# Nanobody design review: YdhG-like domain-containing protein

The target was a bacterial YdhG-like domain-containing protein.

Target sequence: MKELDHPLKKEVEVVRRLILGVDPEIREGIKWNAPSFRTTEHFATFNLRAKDRIRLILHFGAKVKATAKEGIEVADPSGLLEWLARDRCLVSFSDKNDVEAKRGALEAVIREWMRWV

Starting nanobody, numbered sequentially like the target: QVQLVESGGGLVQAGGSLRLSCAASRSSFEMFYVGWYRQAPGKQRELVADIFIGEDPTYADSVKGRFTIARDNAKNTAYLQMNSLKPEDTAVYYCNADIFDDDGNELWGQGTQVTVSS

Backbone model:
Amino acid sequence: MKELDHPLKKEVEVVRRLILGVDPEIREGIKWNAPSFRTTEHFATFNLRAKDRIRLILHFGAKVKATAKEGIEVADPSGLLEWLARDRCLVSFSDKNDVEAKRGALEAVIREWMRWV
Amino acid sequence: QVQLVESGGGLVQAGGSLRLSCAASRSSFEMFYVGWYRQAPGKQRELVADIFIGEDPTYADSVKGRFTIARDNAKNTAYLQMNSLKPEDTAVYYCNADIFDDDGNELWGQGTQVTVSS
Repeated sequence: MKELDHPLKKEVEVVRRLILGVDPEIREGIKWNAPSFRTTEHFATFNLRAKDRIRLILHFGAKVKATAKEGIEVADPSGLLEWLARDRCLVSFSDKNDVEAKRGALEAVIREWMRWV
Repeated sequence: QVQLVESGGGLVQAGGSLRLSCAASRSSFEMFYVGWYRQAPGKQRELVADIFIGEDPTYADSVKGRFTIARDNAKNTAYLQMNSLKPEDTAVYYCNADIFDDDGNELWGQGTQVTVSS
């Protein structure tokens, strides 16, 4: 009954499991009314307002580190990331095939992003 | 605590225009999602327009070509320009936003009344 009501809910679940599998210290919570992932602070959060795609925001918590505020460096050879600010990124997925195509790149980016958390 | 404040509502004749504003109380933090919703008496709240940072806006079919959503990042304010207003646009309009410095709660304004007279 109380489950995610999204056209791409199965794909959201796949992405959730992928993120949680990157590192055993990752925990899940809620931020901006959507699933969110954290270690010491939240660093990745879904935005599920669009019905035809999945948005995942890479970010930091409310206490932004000085080095992260000046910008961070994350290798992105496949062009997965859309930079929203010097310390905020968007990753988008359109369907199941897109999730599978981006799996390896997402895993690598999450691991790199966590180094700055 | 961050609060959203809507303004710009009022009474207008059909065919007229209004511009709604939605401002976050702590302007040092960027709004990355803004949605305008409306609710007429006895009806469900419906999405009118929204905008996600870095992407094109979306609009309900009933307002396409008449309404324009925009963001002013320097003022940390979002706008809904409403042109060619119709009596059917009469409703309380609500701003909904996500901001990067939020504690993770969904943010809603208290609403602003728009009344379009025939």

All structures and effects described here are unverified predictions from a structural model, not measurements.

## Aromatic contacts in CDR3 and CDR1

The first candidate was F100Y, and it was predicted to bind more loosely than the starting design. The binder's F100, in CDR3, had packed against target W32, I57 and R88, whereas tyrosine kept only R88. The pose shifted, bringing binder F32 against R88 and breaking the backbone hydrogen bond from binder I99 to W32. The added hydroxyl may have been hard to accommodate on this largely nonpolar patch.

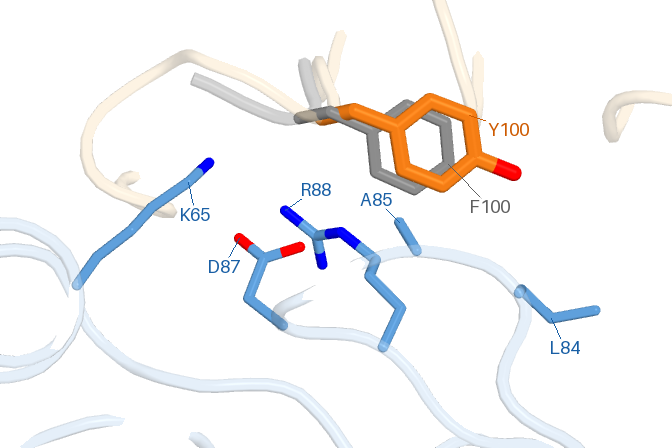
F100Y, with the old binder laid onto the new pose, showing the old side chain in gray, the new one in orange and target residues including L84 and R88 in blue. The close-ups each come from a single predicted structure, whose polar contacts are dashed; the text goes by what most predictions agree on, which may be fewer bonds.

When Y33F was introduced into CDR1, predicted binding weakened sharply. The binder's Y33 had rested against target R49, and the phenylalanine variant could not be placed with confidence. Only the hydroxyl was removed, which suggests that it mattered in this polar area, although no hydrogen bond was seen that would explain so large a loss.

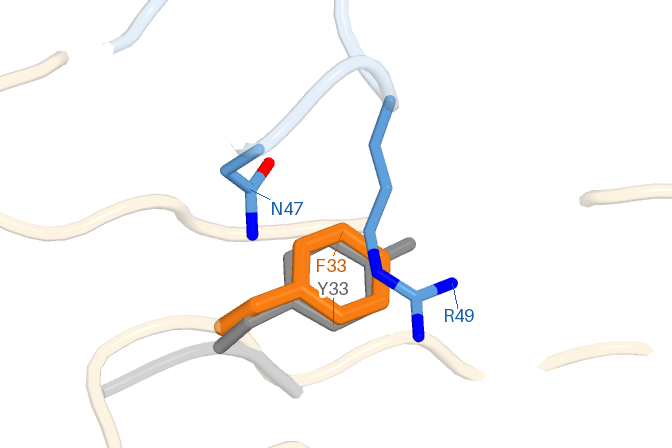
Y33F laid onto the earlier design's pose, with target N47 and R49.

## CDR3 along target K31, W32 and R49

With I99S, the binder was expected to hold the target less firmly. Binder I99 had hydrogen-bonded to target W32 through its backbone, and the serine variant had no reliable pose. Serine has the same backbone groups, so the effect was probably indirect: a bulky nonpolar side chain may help hold CDR3 in shape.

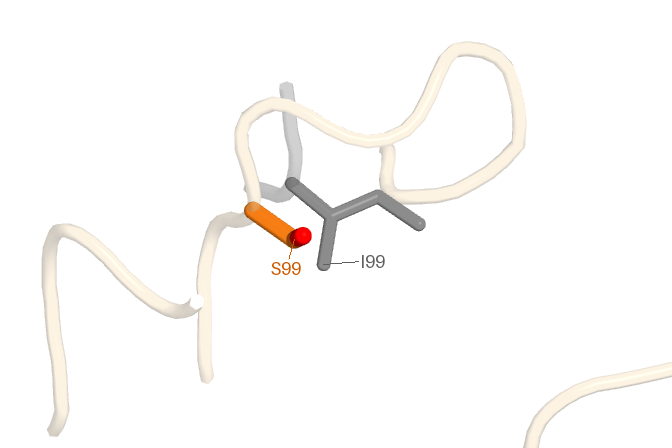
I99S, with no target residue close enough to be drawn.

For the D98Y candidate, predicted affinity fell steeply. The binder's D98 had packed against target W32, hydrogen-bonded to N47 and formed a salt bridge with R49. Tyrosine replaced that compact, charged group with a large neutral ring, and the model found no dependable binding arrangement. Lost charge pairing and crowding could both have contributed.

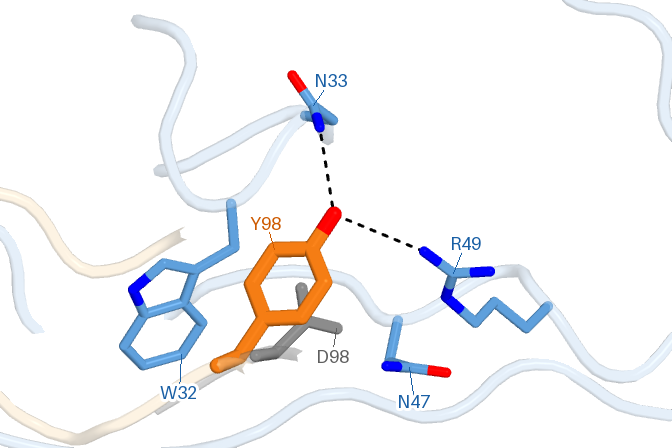
D98Y beside target W32, N33, N47 and R49.

Next came D102M, which gave a looser predicted binder than the starting design. Binder D102 had only grazed target K31, while M102 made a backbone hydrogen bond to it. However, binder D98 and F100 lost their packing on target W32, and G104 lost its main-chain hydrogen bond to that residue. The new bond apparently did not compensate for loosening the loop around W32.

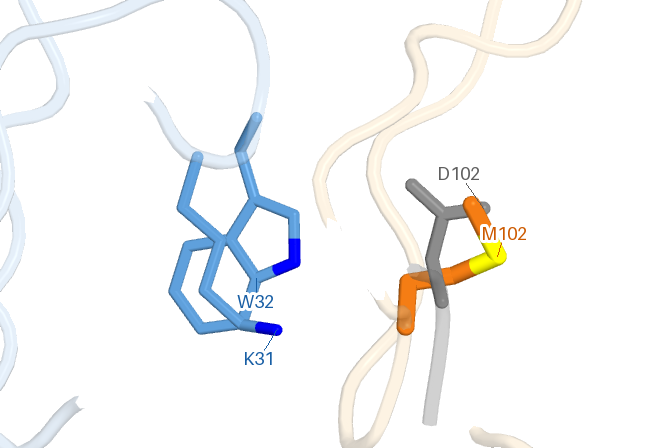
D102M beside target K31 and W32.

## The surface around target I57

Introducing F100W improved predicted binding. Tryptophan retained the phenylalanine's contacts with target W32, I57 and R88 and also reached L84. Further along CDR3, binder E106 gained packing and a hydrogen bond with target N33. The larger ring system plausibly covered more of the nonpolar patch, and an indole is also well suited to lying against arginine. This candidate became the current lead.

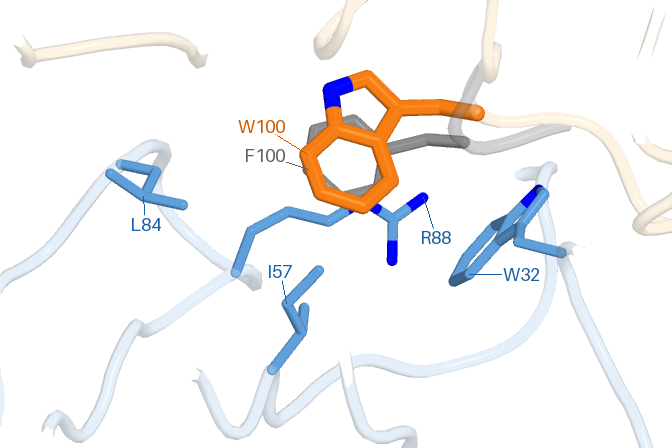
F100W among target W32, I57, L84 and R88.

With F52Y added to that lead, the modelled hold on the target was far weaker. The binder's F52, in CDR2, had sat against target N47, R55, I57 and L90, and the tyrosine variant yielded no trustworthy pose. The ring was probably enclosed closely enough that a hydroxyl at its tip would clash or be buried without a partner.

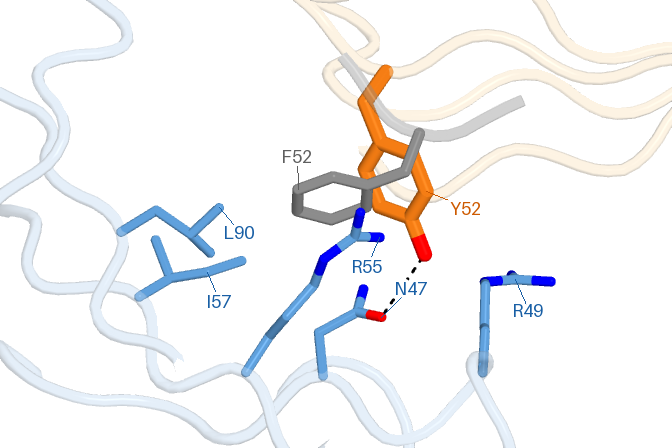
F52Y among target N47, R49, R55, I57 and L90.

## The far end of CDR3

For the E106T candidate, predicted affinity rose relative to the current lead. Binder E106 had packed against and hydrogen-bonded to target N33, and had formed a salt bridge with R49. Threonine only brushed W32, N33 and R49, so the contacts did not explain the gain. One possibility is that a long, charged side chain cost more to immobilize and strip of water than its bonds returned. F100W+E106T became the current lead.

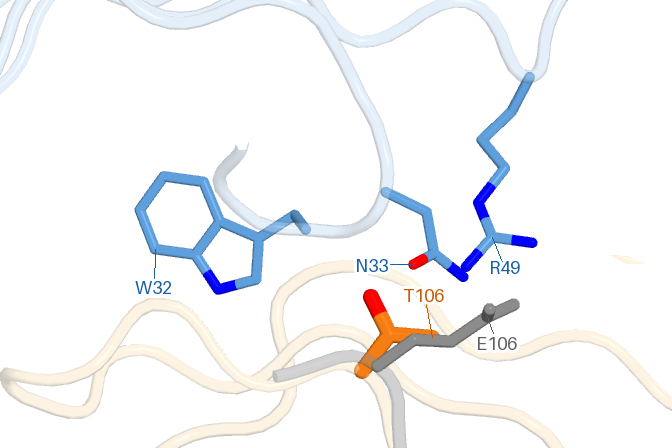
E106T near target W32, N33 and R49.

The N105I substitution produced a binder predicted to be about as tight as the current lead. Binder N105 had made a backbone hydrogen bond to target W32, whereas isoleucine made only slight contact there. That bond therefore seemed dispensable, or its loss was offset in some unseen way. The lead kept N105.

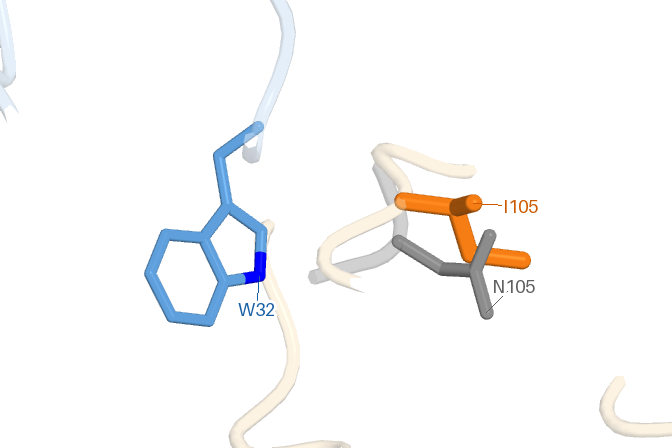
N105I next to target W32.

## Positions facing target I57 and L90

When F52Y was introduced again, now alongside T106, predicted binding weakened drastically. The phenylalanine's packing against target N47, R55, I57 and L90 once more gave way to an uncertain pose. The change in CDR3 had evidently not made this CDR2 site any more tolerant of a hydroxyl.

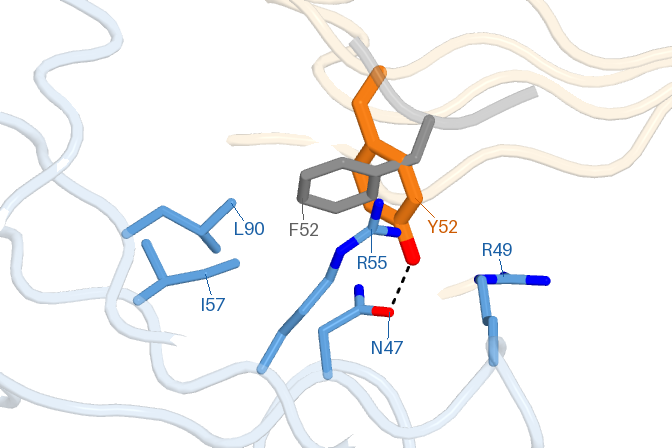
F52Y in the T106 background, with target N47, R49, R55, I57 and L90.

With W100Y, the binder was predicted to hold the target less firmly than the current lead. In that lead, W100 packed against target W32, I57 and R88, without the earlier L84 contact. Tyrosine kept W32 and R88 but exchanged I57 for H59, while binder E30 gained a salt bridge with R88. Both candidates with Y100 had thus lost I57, suggesting that covering this nonpolar side chain was an important job of position 100.

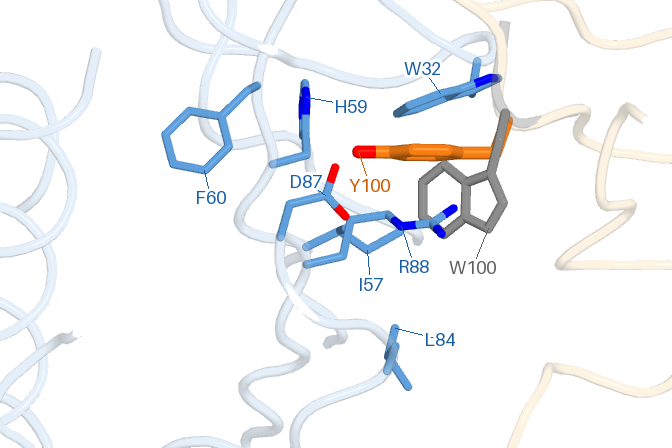
W100Y with nearby target residues including W32, I57, H59 and R88.

For the F52L candidate, computed affinity fell, though less than with tyrosine. Leucine kept target I57 and L90 and added L84, but no longer reached N47 or R55. Elsewhere, binder F32 lost target I57, binder I53 lost L84, and D98 lost its hydrogen bond to N47.

There were gains too: binder E30 and D50 formed salt bridges with target R88 and R55, respectively, and W100 met H59. These were apparently not enough. Leucine suited the nonpolar side of the site, but the flat phenyl ring seemed better at spanning it and keeping its neighbors in place.

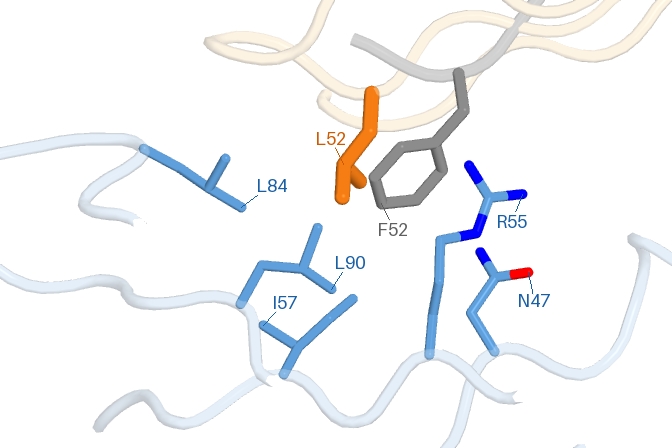
F52L among target N47, R55, I57, L84 and L90.

## The binder around target W32 and R49

Evaluating I99L gave a binder about as tight as the current lead in the model. Leucine preserved the backbone hydrogen bond to target W32, and neighboring binder W100 picked up L84 with no clear benefit. Together with the serine result, this suggested that position 99 needed nonpolar bulk more than a particular branching pattern. I99 was retained.

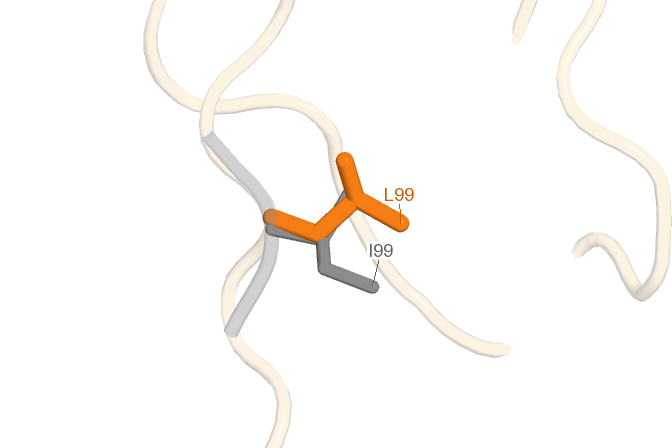
I99L, with no target residue within drawing distance.

Introducing Y33I greatly weakened predicted binding. The tyrosine's packing against target R49 was replaced by a pose too uncertain to interpret. Neither a plain ring nor an aliphatic side chain had stood in for binder Y33, so the site probably favored the full reach and polar tip of tyrosine.

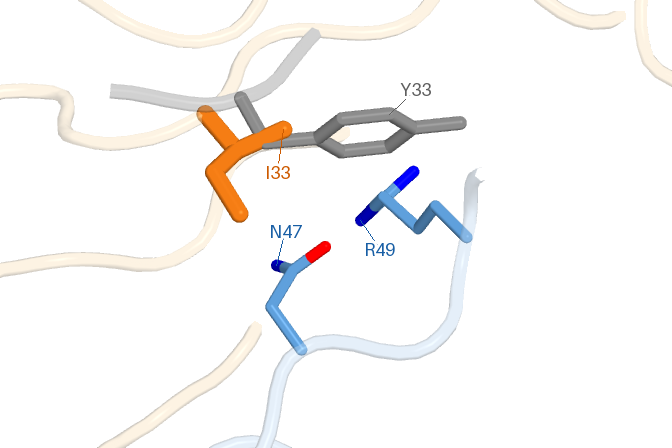
Y33I beside target N47 and R49.

With D98G, the expected hold on the target was much weaker. Glycine removed the binder side chain that had engaged target W32, N47 and R49, and no credible pose emerged. Because glycine could not crowd the site, bulk alone was unlikely to explain both results at this position. The loss they shared was the carboxylate, although glycine may also have made CDR3 more flexible.

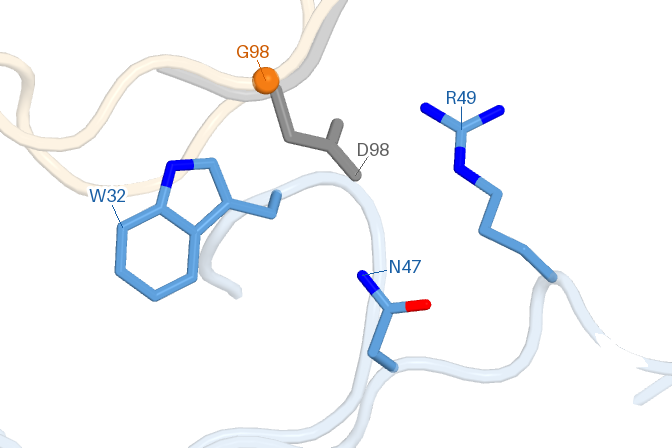
D98G laid onto the earlier design's pose, with target W32, N47 and R49.

For the W100M candidate, predicted affinity dropped far below that of the current lead. The binder's tryptophan had lain against target W32, I57 and R88, while the methionine variant could not be positioned reliably. Methionine is nonpolar but narrow and flexible, so this patch appeared to need a broad, rigid face as well as hydrophobicity.

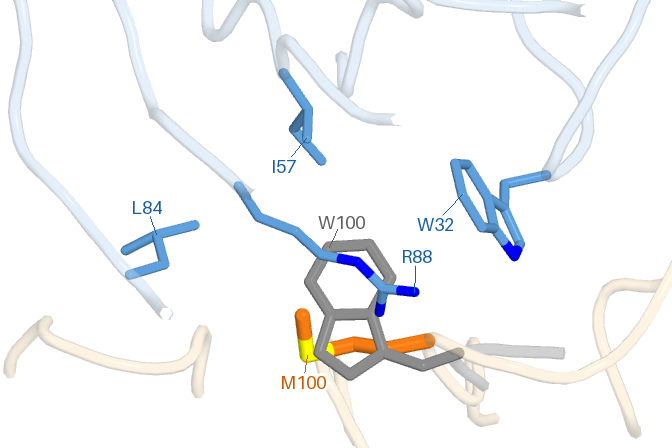
W100M laid onto the earlier design's pose, with target W32, I57, L84 and R88.

## What the predictions favor on this target

The best design carried F100W+E106T and was predicted to bind far better than the start, with moderate confidence in its modelled interface.

Final sequence: QVQLVESGGGLVQAGGSLRLSCAASRSSFEMFYVGWYRQAPGKQRELVADIFIGEDPTYADSVKGRFTIARDNAKNTAYLQMNSLKPEDTAVYYCNADIWDDDGNTLWGQGTQVTVSS

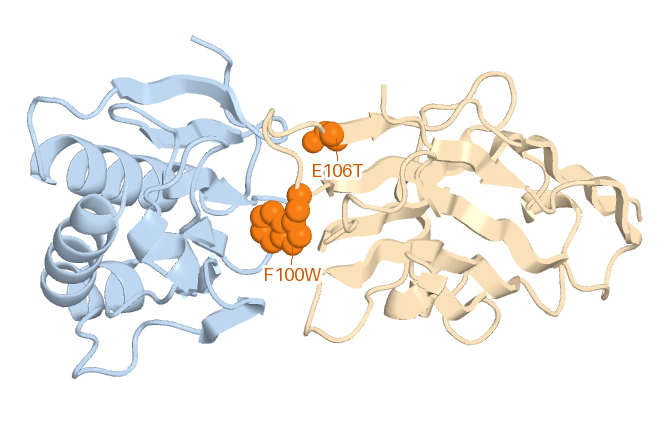
The whole final complex, with the target in pale blue, the binder in pale orange and the side chains that differ from the start as orange spheres.

The predictions favored aromatic cover for the surface around target I57. At binder position 100, facing W32, I57 and R88, tryptophan did best, followed by phenylalanine. At position 52, facing N47, R55, I57 and L90, phenylalanine beat both alternatives. Binder F32 and I53 added packing nearby, and binder E55 paired with target R53 and R55, but those positions were never varied.

Around target R49, the predictions favored a compact acid at binder position 98 and tyrosine at 33, accompanied by a hydrogen bond from the untested N96. CDR3 also held target W32 through backbone hydrogen bonds. That arrangement did best with isoleucine or leucine at 99 and with aspartate rather than methionine at 102. Position 105 accepted asparagine or isoleucine, and 106 preferred the small, neutral threonine to glutamate.

The predictions argued against tyrosine at binder positions 52 and 100, replacing either ring with an aliphatic side chain, putting serine at 99, and giving up Y33 or D98. Above all, they disfavored gaining a peripheral hydrogen bond or salt bridge at the expense of the packing on target W32 and I57.